Mutating a minibinder against a Pricia response regulator receiver domain

The target is a response regulator receiver domain-containing protein from Pricia.

Target sequence: MSKNILIIDDDIVSQFALRYTIQQANSDCEVLTCDGAQEGLGILSNLLKAGKNLPDCIFLDLDMPDLDGWDFLDRYRTIGDMANRTKVFILSTFTSSVDRDRAKNHSMVEGFYDKPLSRNSVHQILKFRLD

Starting binder sequence: SRERRRRLIARHIAILARSQGIELSPEERRLLYRRIDRELDAALRGVRTDEEYNRAMQLVVAKVFEEFLEERARR

The predicted pose of the binder on its target:
């Protein structure tokens, strides 16, 4: 079964690394990338307006300029209730206990991982956590 | 400038290798470096800002590394 995946990360190398790992784990995954929170919100808003399915999951970088990953989540919650089907996985280069606790207690966040996301973590997410 | 470019290329190669769980031989590192460096000459033409520079660097690095992975997978 194919999955629709959105990667929100301002780092092109990070975007590529994750997309390639996802596609190697499951070549049927449709992966879309965007360079920041504002672009990601625009994509999601357009899908909602068009009556199209939202992604099965979002891989969300925390450390982005202008709007960080937490800012993205706050705004995504206000866009609509369709977000309840989409699973969000937060990625961070420097994980603090505060960020980890915040992610654990966030209703929209399914998981929290250090960058780079390992092949094993990607396989586990795609196989066991999106179903 | 050439020193900074060299360091950034090496850093990106290391990050990508780690992300894919592979260990690159010294020969593979040199090959990747030379391919990236060669493509950067064209890609950096007319670049005026640090933002444009970093974006061009990342695009070339990602492209060349993907080609390398595909070559490796065919062997």
């Amino acid at each position: 079964m194919s999955k629709n995946i959105l990667i929100i990360d301002d780092d092109i190398v990070s975007q590529f690394a994750l997309r390639y790992t996802i596609q190697q784990a499951n070549s049927d995954c449709e992966v879309l990338t965007c360079d920041g929170a504002q672009e990601g919100l625009g994509i999601l808003s357009n899908l909602l307006k068009a009556g199209k399915n939202l992604p099965d999951c979002i891989f969300l970088d925390l450390d982005m300029p202008d709007l960080d990953g937490w800012d993205f989540l706050d705004r995504y919650r206000t866009i609509g209730d369709m977000a309840n089907r989409t699973k969000v996985f937060i990625l961070s280069t420097f994980t603090s206990s505060v960020d980890r606790d915040r992610a654990k207690n966030h209703s929209m966040v399914e998981g929290f991982y250090d960058k780079p996301l390992s092949r094993n973590s990607v396989h586990q997410i795609l196989k066991f956590r999106l179903d | 400038s050439r020193e900074r470019r060299r360091r950034l290329i090496a850093r990106h190669i290391a990050i990508l290798a780690r992300s894919q769980g592979i260990e690159l031989s010294p020969e593979e590192r040199r090959l990747l470096y030379r391919r990236i460096d060669r493509e950067l000459d064209a890609a950096l033409r007319g670049v005026r800002t640090d933002e444009e520079y970093n974006r061009a660097m990342q695009l070339v690095v990602a492209k060349v590394f993907e080609e390398f992975l595909e070559e490796r997978a065919r062997r």

All structures and binding effects described here come from computation, not from experiment.

Round 1 applies p.Ser19Val + p.Val61Ser to the starting design, the first parent. Binder Ser19 in helix 1 rests against target Pro116, while Val61 in helix 3 has no stable partner. Computed binding goes down sharply, and no reliable bound arrangement emerges. Branched valine may crowd the target loop, but the two mutations cannot be judged separately.

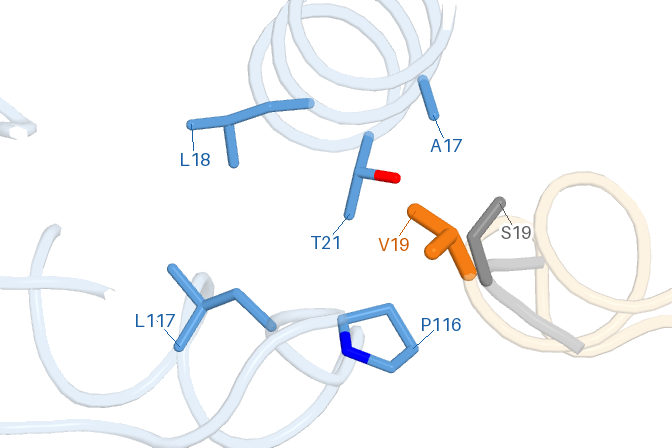
Binder p.Ser19Val, with the old side chain gray, the new one orange, and target residues including Ala17, Pro116 and Leu117 blue. In every panel, a dashed line is a polar contact in that particular model; some don't hold up in repeat predictions, and the text doesn't count them.

Round 2 tries p.Gln20Ile + p.Leu69Val. Binder Gln20 hydrogen-bonds to target Thr21 and the Ala17 backbone, with a backbone bond to Arg119; binder Leu69 touches target Tyr20. Computed binding is essentially unchanged, and the parent stays. Ile20 lies against target Ala17 and Tyr20, and Val69 still reaches Tyr20. Nonpolar contact and a new salt bridge from binder Glu66 to target Arg19 may offset the lost hydrogen bonds.

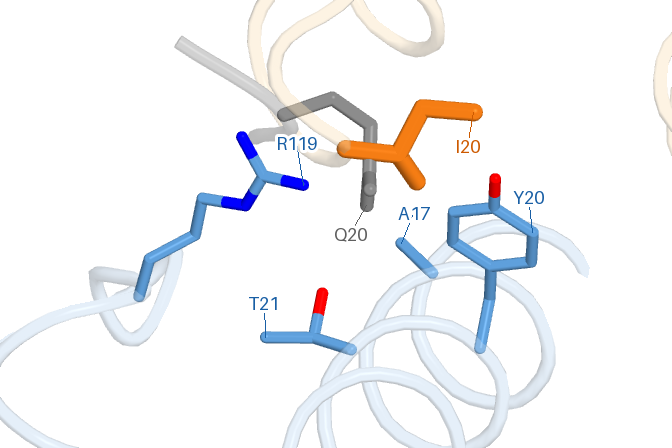
Binder p.Gln20Ile with target Ala17, Tyr20, Thr21 and Arg119.

In round 3, p.Val61Phe enlarges a residue that makes no lasting target contact. This is computed to be unfavorable. The new ring meets target Phe16, but the binder shifts: its Leu16 leaves target Val13, and its Gln20 loses the bonds to Ala17 and Arg119. Accommodating the ring probably costs more than it returns.

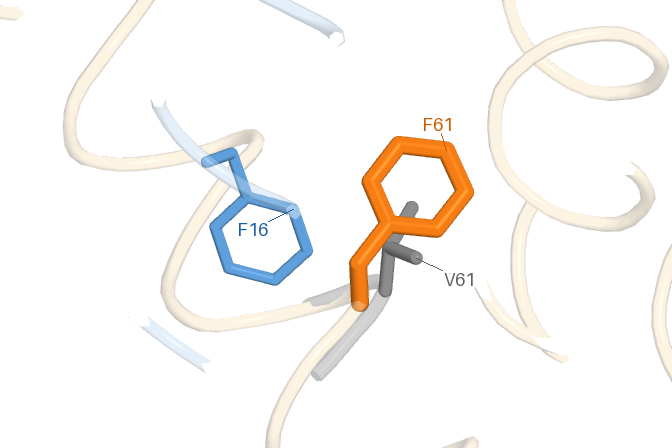
Binder p.Val61Phe beside target Phe16, with the parent overlaid on the new pose.

Round 4 introduces p.Arg18Trp + p.Ser19Tyr. Both old residues meet target Pro116, though Arg18 only grazes it. The pair is computed to be strongly unfavorable, and the binder cannot be placed with confidence. Two aromatic rings may be too much bulk beside this loop.

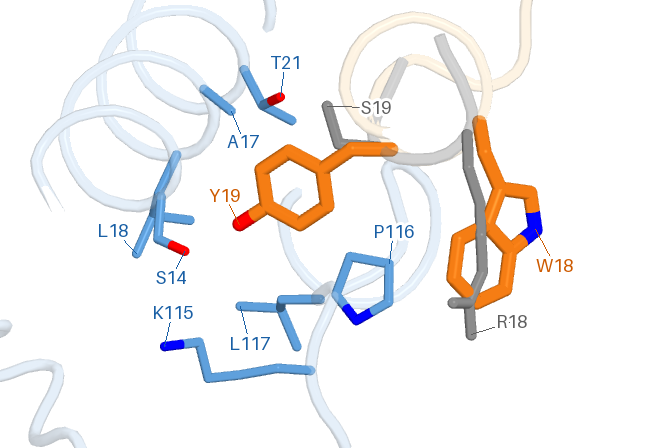
Binder p.Arg18Trp + p.Ser19Tyr near target Ser14, Ala17, Lys115, Pro116 and Leu117.

Round 5 makes p.Leu16Ser in helix 1, where leucine sits against target Val13 and Phe16. Computed binding goes down steeply, leaving no dependable model of the complex. Small, polar serine probably cannot cover this hydrophobic patch as leucine does.

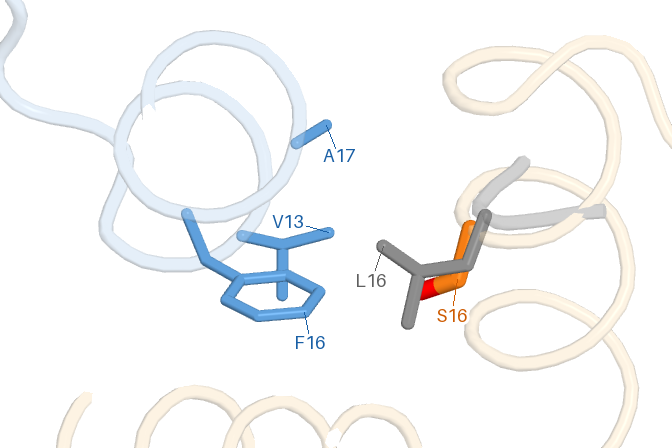
Binder p.Leu16Ser, overlaid on the parent's pose, with target Val13, Phe16 and Ala17.

Round 6 combines p.Ser19Met + p.Glu70Ile. The serine contacts target Pro116, and the glutamate just brushes target Tyr20. The combination is computed to be highly unfavorable, with no convincing docked structure. Three larger replacements for Ser19 have now fared alike, suggesting a tight space, although each came with a second mutation.

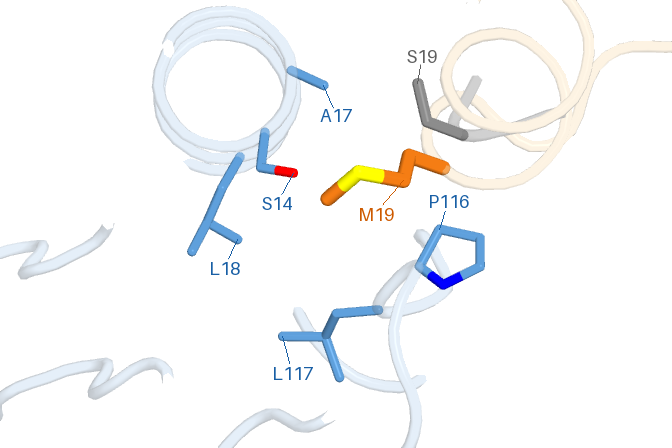
Binder p.Ser19Met among target Ser14, Ala17, Leu18, Pro116 and Leu117.

In round 7, p.Arg55Leu replaces a helix 3 arginine that leans on target Ile12 and forms a salt bridge with Asp35. Computed binding goes down. Leucine hardly reaches Ile12 and cannot pair with a charge, and binder His12 loses target Val13. The arginine's contacts seem useful in this binding orientation.

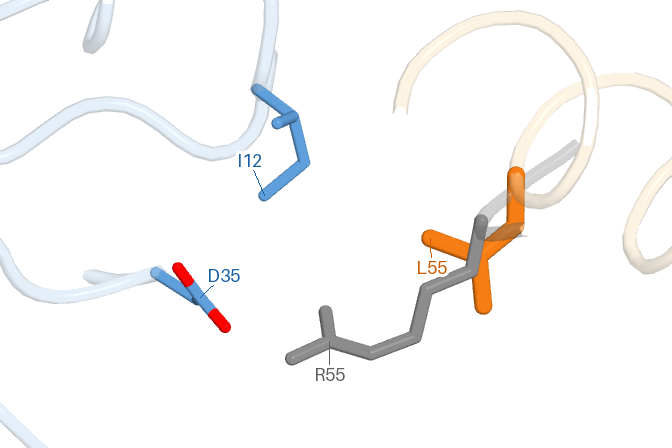
Binder p.Arg55Leu with target Ile12 and Asp35.

Round 8 tests p.Arg55Val + p.Ala62Thr, changing that same arginine and an alanine that touches target Phe16. Computed binding goes up greatly, and this variant becomes the parent. Val55 has no stable contact, Thr62 meets target Tyr20, and the binder repositions. Its Arg11 gains a salt bridge to target Asp11 and contact with Val13, and its His12 reaches Phe16. Binder Leu16 leaves target Val13, Ser19 leaves Pro116, and Gln20 loses its Ala17 bond. The new orientation plausibly makes the Asp35 bridge dispensable, but neither mutation alone can take the credit.

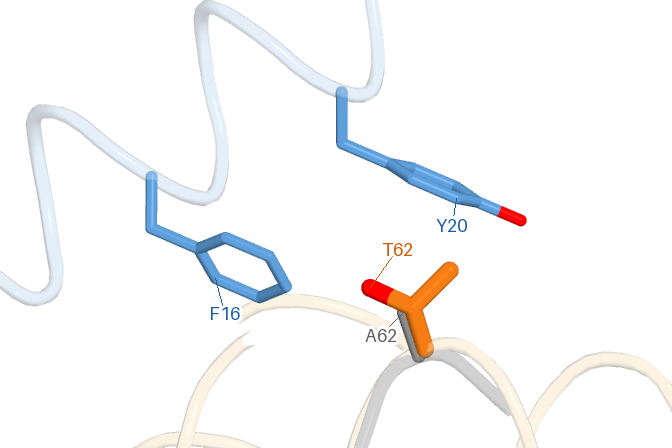
Binder p.Ala62Thr with target Phe16 and Tyr20, the earlier binder overlaid on the new pose.

Round 9 brings p.Met57Gly to a helix 3 position without a regular target partner. It is computed to be very unfavorable. Glycine makes no contact either, yet the binder slips, recovering some starting contacts and losing those just gained by its Arg11 and His12. Glycine may weaken the helix or its packing within the binder.

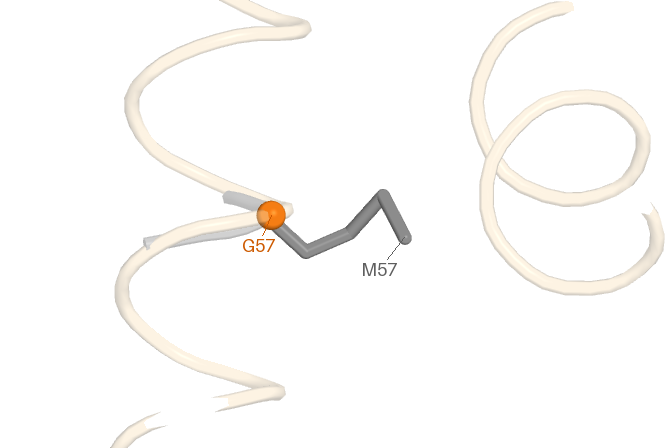
Binder p.Met57Gly, with the parent overlaid on the new pose and no target residue near enough to draw.

In round 10, p.Phe65Trp enlarges a helix 3 ring that only skims target Tyr20. Computed binding goes down markedly, and no trustworthy complex is predicted. There are no new contacts to interpret, though the larger ring may fit poorly among its present neighbors.

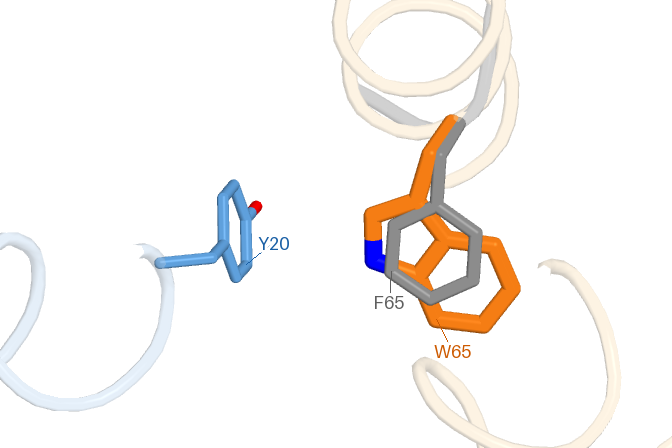
Binder p.Phe65Trp, overlaid on the parent's pose, beside target Tyr20.

Round 11 places p.Glu23Pro in the loop after helix 1, where glutamate has no persistent target contact. The mutation is computed to be strongly unfavorable. Proline also stays off the target, but the binder moves, pulling its Arg11 from target Asp11 and Val13, and its His12 from Phe16. Proline's restricted backbone may alter how the loop positions the helix.

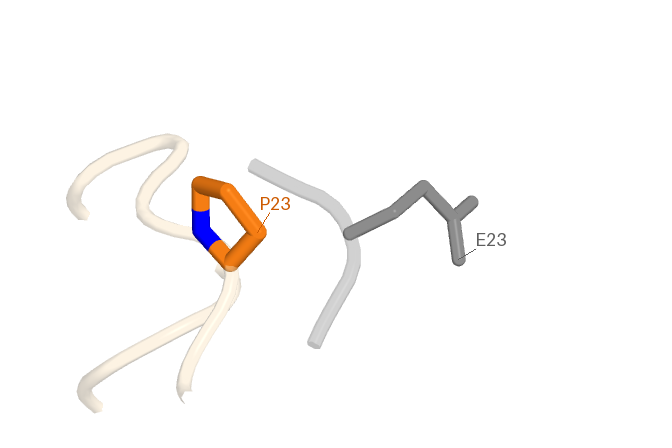
Binder p.Glu23Pro, with no target residue within drawing range.

Round 12 tries p.Glu66Tyr at a helix 3 glutamate that hydrogen-bonds to target Tyr20. Computed binding goes far down, and the binder's placement becomes uncertain. A bulky, neutral ring is probably a poor substitute for a carboxylate as that tyrosine's partner.

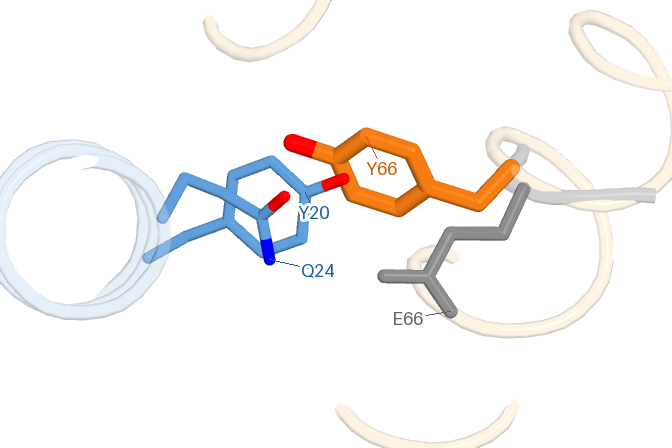
Binder p.Glu66Tyr, overlaid on the parent's pose, with target Tyr20 and Gln24.

In round 13, p.Arg11Phe replaces the arginine that pairs with target Asp11 and lies against Val13. This is computed to be highly unfavorable. Phenylalanine finds no steady partner, and the binder shifts: its His12 loses target Phe16, and its Ile15 loses Val13 and Ser14. The charge pair likely helps hold helix 1 in place.

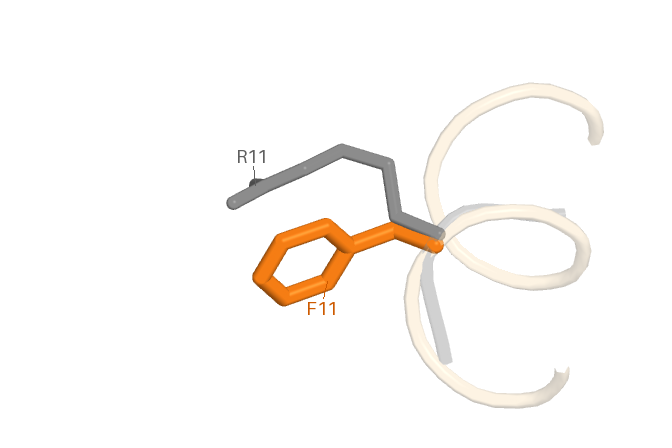
Binder p.Arg11Phe, with the parent overlaid on the new pose and no target residue close enough to show.

Round 14 makes p.Arg38Ala in helix 2, at a residue that does not steadily engage the target. Computed binding holds about level, so the mutation is not carried forward. Alanine is equally uninvolved, suggesting that this side chain matters little to the interface.

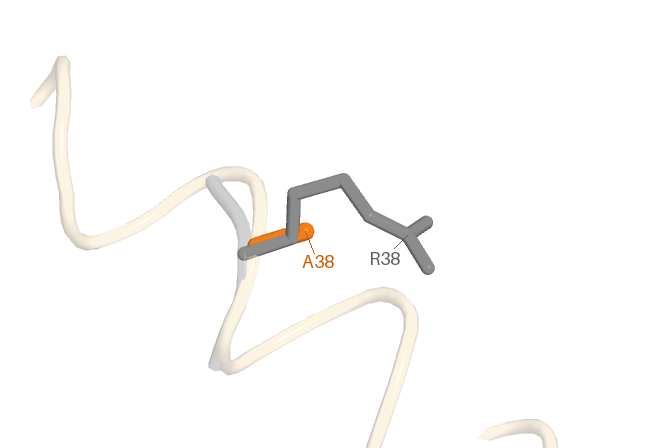
Binder p.Arg38Ala, with no target residue nearby to draw.

Round 15 tests p.Val61Glu, at a valine that in the current parent touches target Phe16. Computed binding goes down heavily, with no credible bound structure. Burying a negative charge against a nonpolar ring would be costly, which is the likely reason.

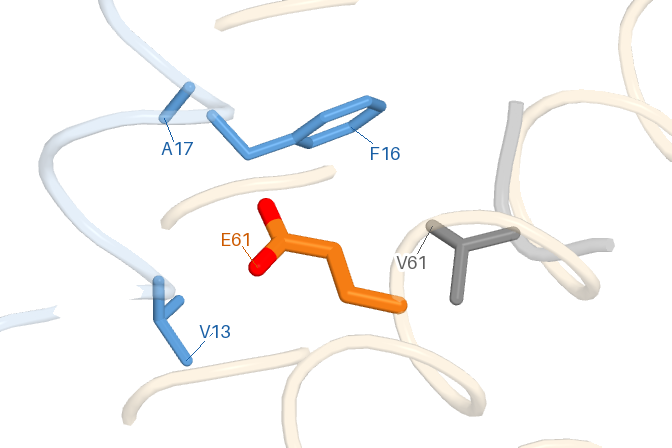
Binder p.Val61Glu with target Val13, Phe16 and Ala17.

In round 16, p.Glu66Asp shortens the side chain that hydrogen-bonds to target Tyr20. It is computed to be favorable and joins the parent. Asp66 bonds to both target Tyr20 and Gln24, and binder Phe65 settles against Tyr20, although binder Gln20 loses its bond to target Thr21. The same charge on a shorter arm may let helix 3 fit more closely.

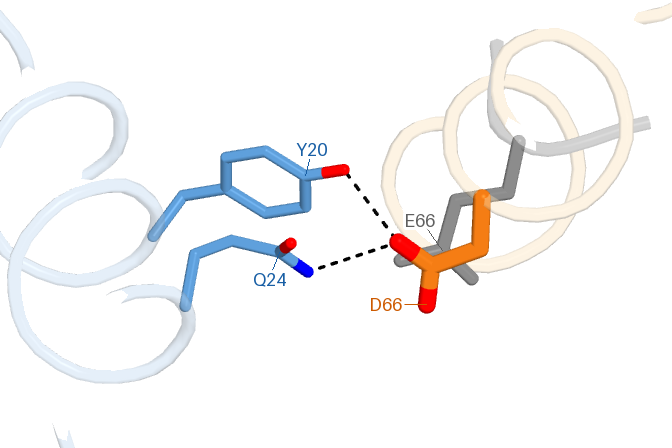
Binder p.Glu66Asp with target Tyr20 and Gln24.

Round 17 introduces p.Leu69Asn where leucine makes only glancing contact with target Tyr20. The mutation is computed to be roughly neutral, and the parent is retained. Asn69 hydrogen-bonds to Tyr20, while binder Ile15 loses target Pro116. These may cancel, or the new bond may merely replace one with water.

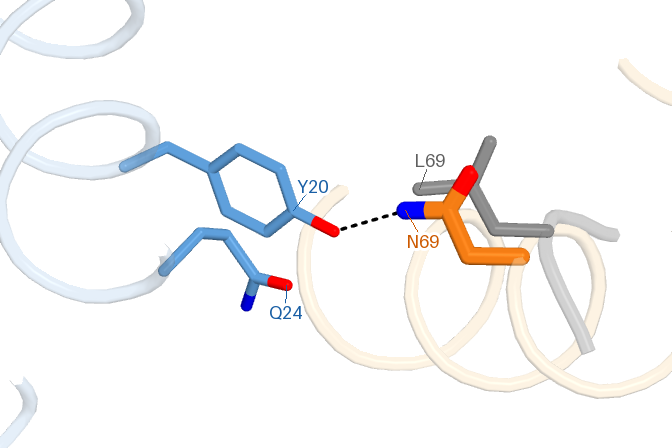
Binder p.Leu69Asn with target Tyr20 and Gln24.

Round 18 repeats p.Phe65Trp, with the phenylalanine now resting against target Tyr20. Computed binding goes up, and the mutation is kept. Trp65 both presses against Tyr20 and hydrogen-bonds to it, probably benefiting from the indole NH that phenylalanine lacks. Binder Gln20 gains target Tyr20 and regains Thr21, while binder Leu16 loses Ala17 and Asp66 loses Gln24. Only p.Glu66Asp separates this variant from that of round 10, so the shorter neighbor may give tryptophan room.

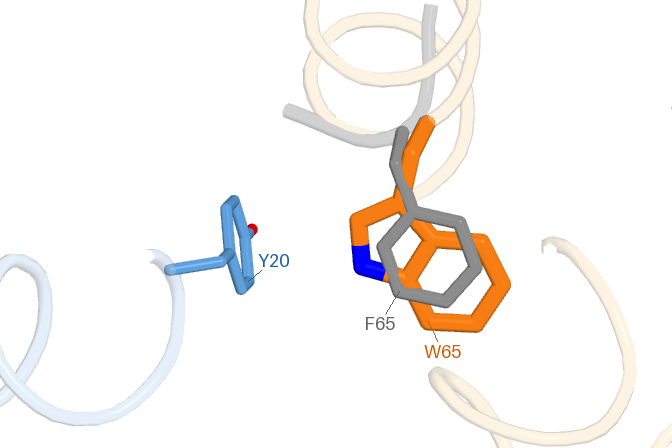
Binder p.Phe65Trp beside target Tyr20.

Round 19 pairs p.Ile15Thr + p.Ile22Val. Binder Ile15 in helix 1 contacts target Val13, Ser14, Ala17 and Pro116; loop residue Ile22 has no consistent partner. The pair is computed to be very unfavorable. Thr15 keeps only Val13, Val22 remains unengaged, and binder Trp65 loses its hydrogen bond to target Tyr20. Lost hydrophobic packing at position 15 is a plausible cause, though the loop mutation may contribute.

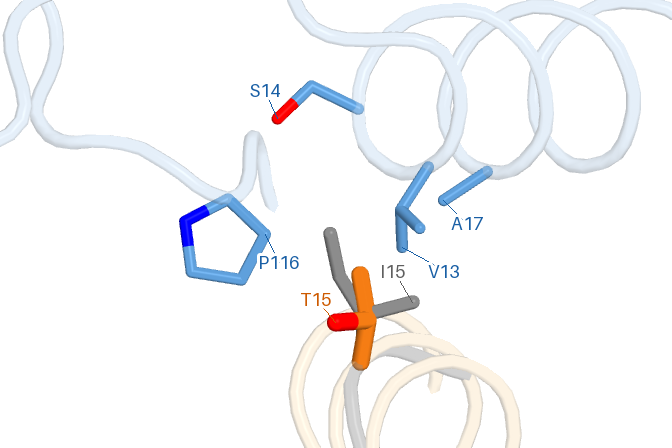
Binder p.Ile15Thr with target Val13, Ser14, Ala17 and Pro116.

The best design is the one from round 18, carrying p.Arg55Val + p.Ala62Thr + p.Phe65Trp + p.Glu66Asp. Its computed binding is far above that of the start, and its interface is predicted with confidence.

Final binder sequence: SRERRRRLIARHIAILARSQGIELSPEERRLLYRRIDRELDAALRGVRTDEEYNVAMQLVVTKVWDEFLEERARR

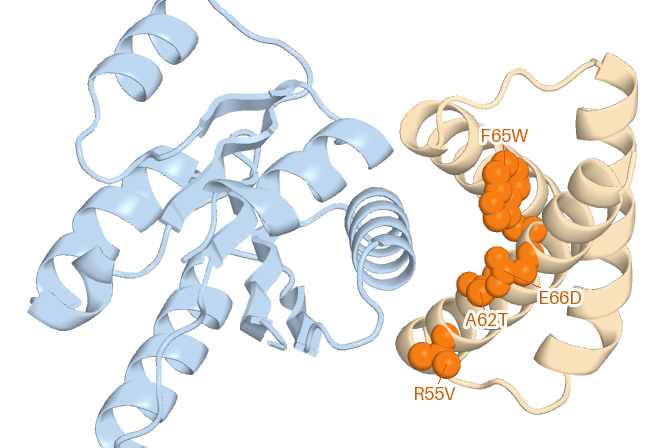
The whole final complex, with the target pale blue, the binder pale orange, and side chains that differ from the start as orange spheres.

The predictions favor a binder that covers target Val13, Phe16, Ala17 and Tyr20 with closely fitted side chains and adds polar contacts at the edges. On binder helix 1, that means hydrophobic Ile15 and Leu16, His12 against target Val13 and Phe16, and a positive Arg11 opposite target Asp11. Binder position 19 seems best kept small beside target Pro116, whereas position 20 appears to accept polar or nonpolar contact.

On helix 3, the predictions favor a modest nonpolar residue at 61 against target Phe16, with Thr62, Trp65 and a short acidic Asp66 gathered around target Tyr20. Thr62 is tested only together with Val55, and tryptophan helps with aspartate next to it but not with glutamate. The predictions argue against small polar residues over the hydrophobic patch, a negative charge or large ring at binder position 61, and aromatic replacements at 11 or 66. They also disfavor glycine at 57 and proline at 23, which appear to move the whole interface without touching the target.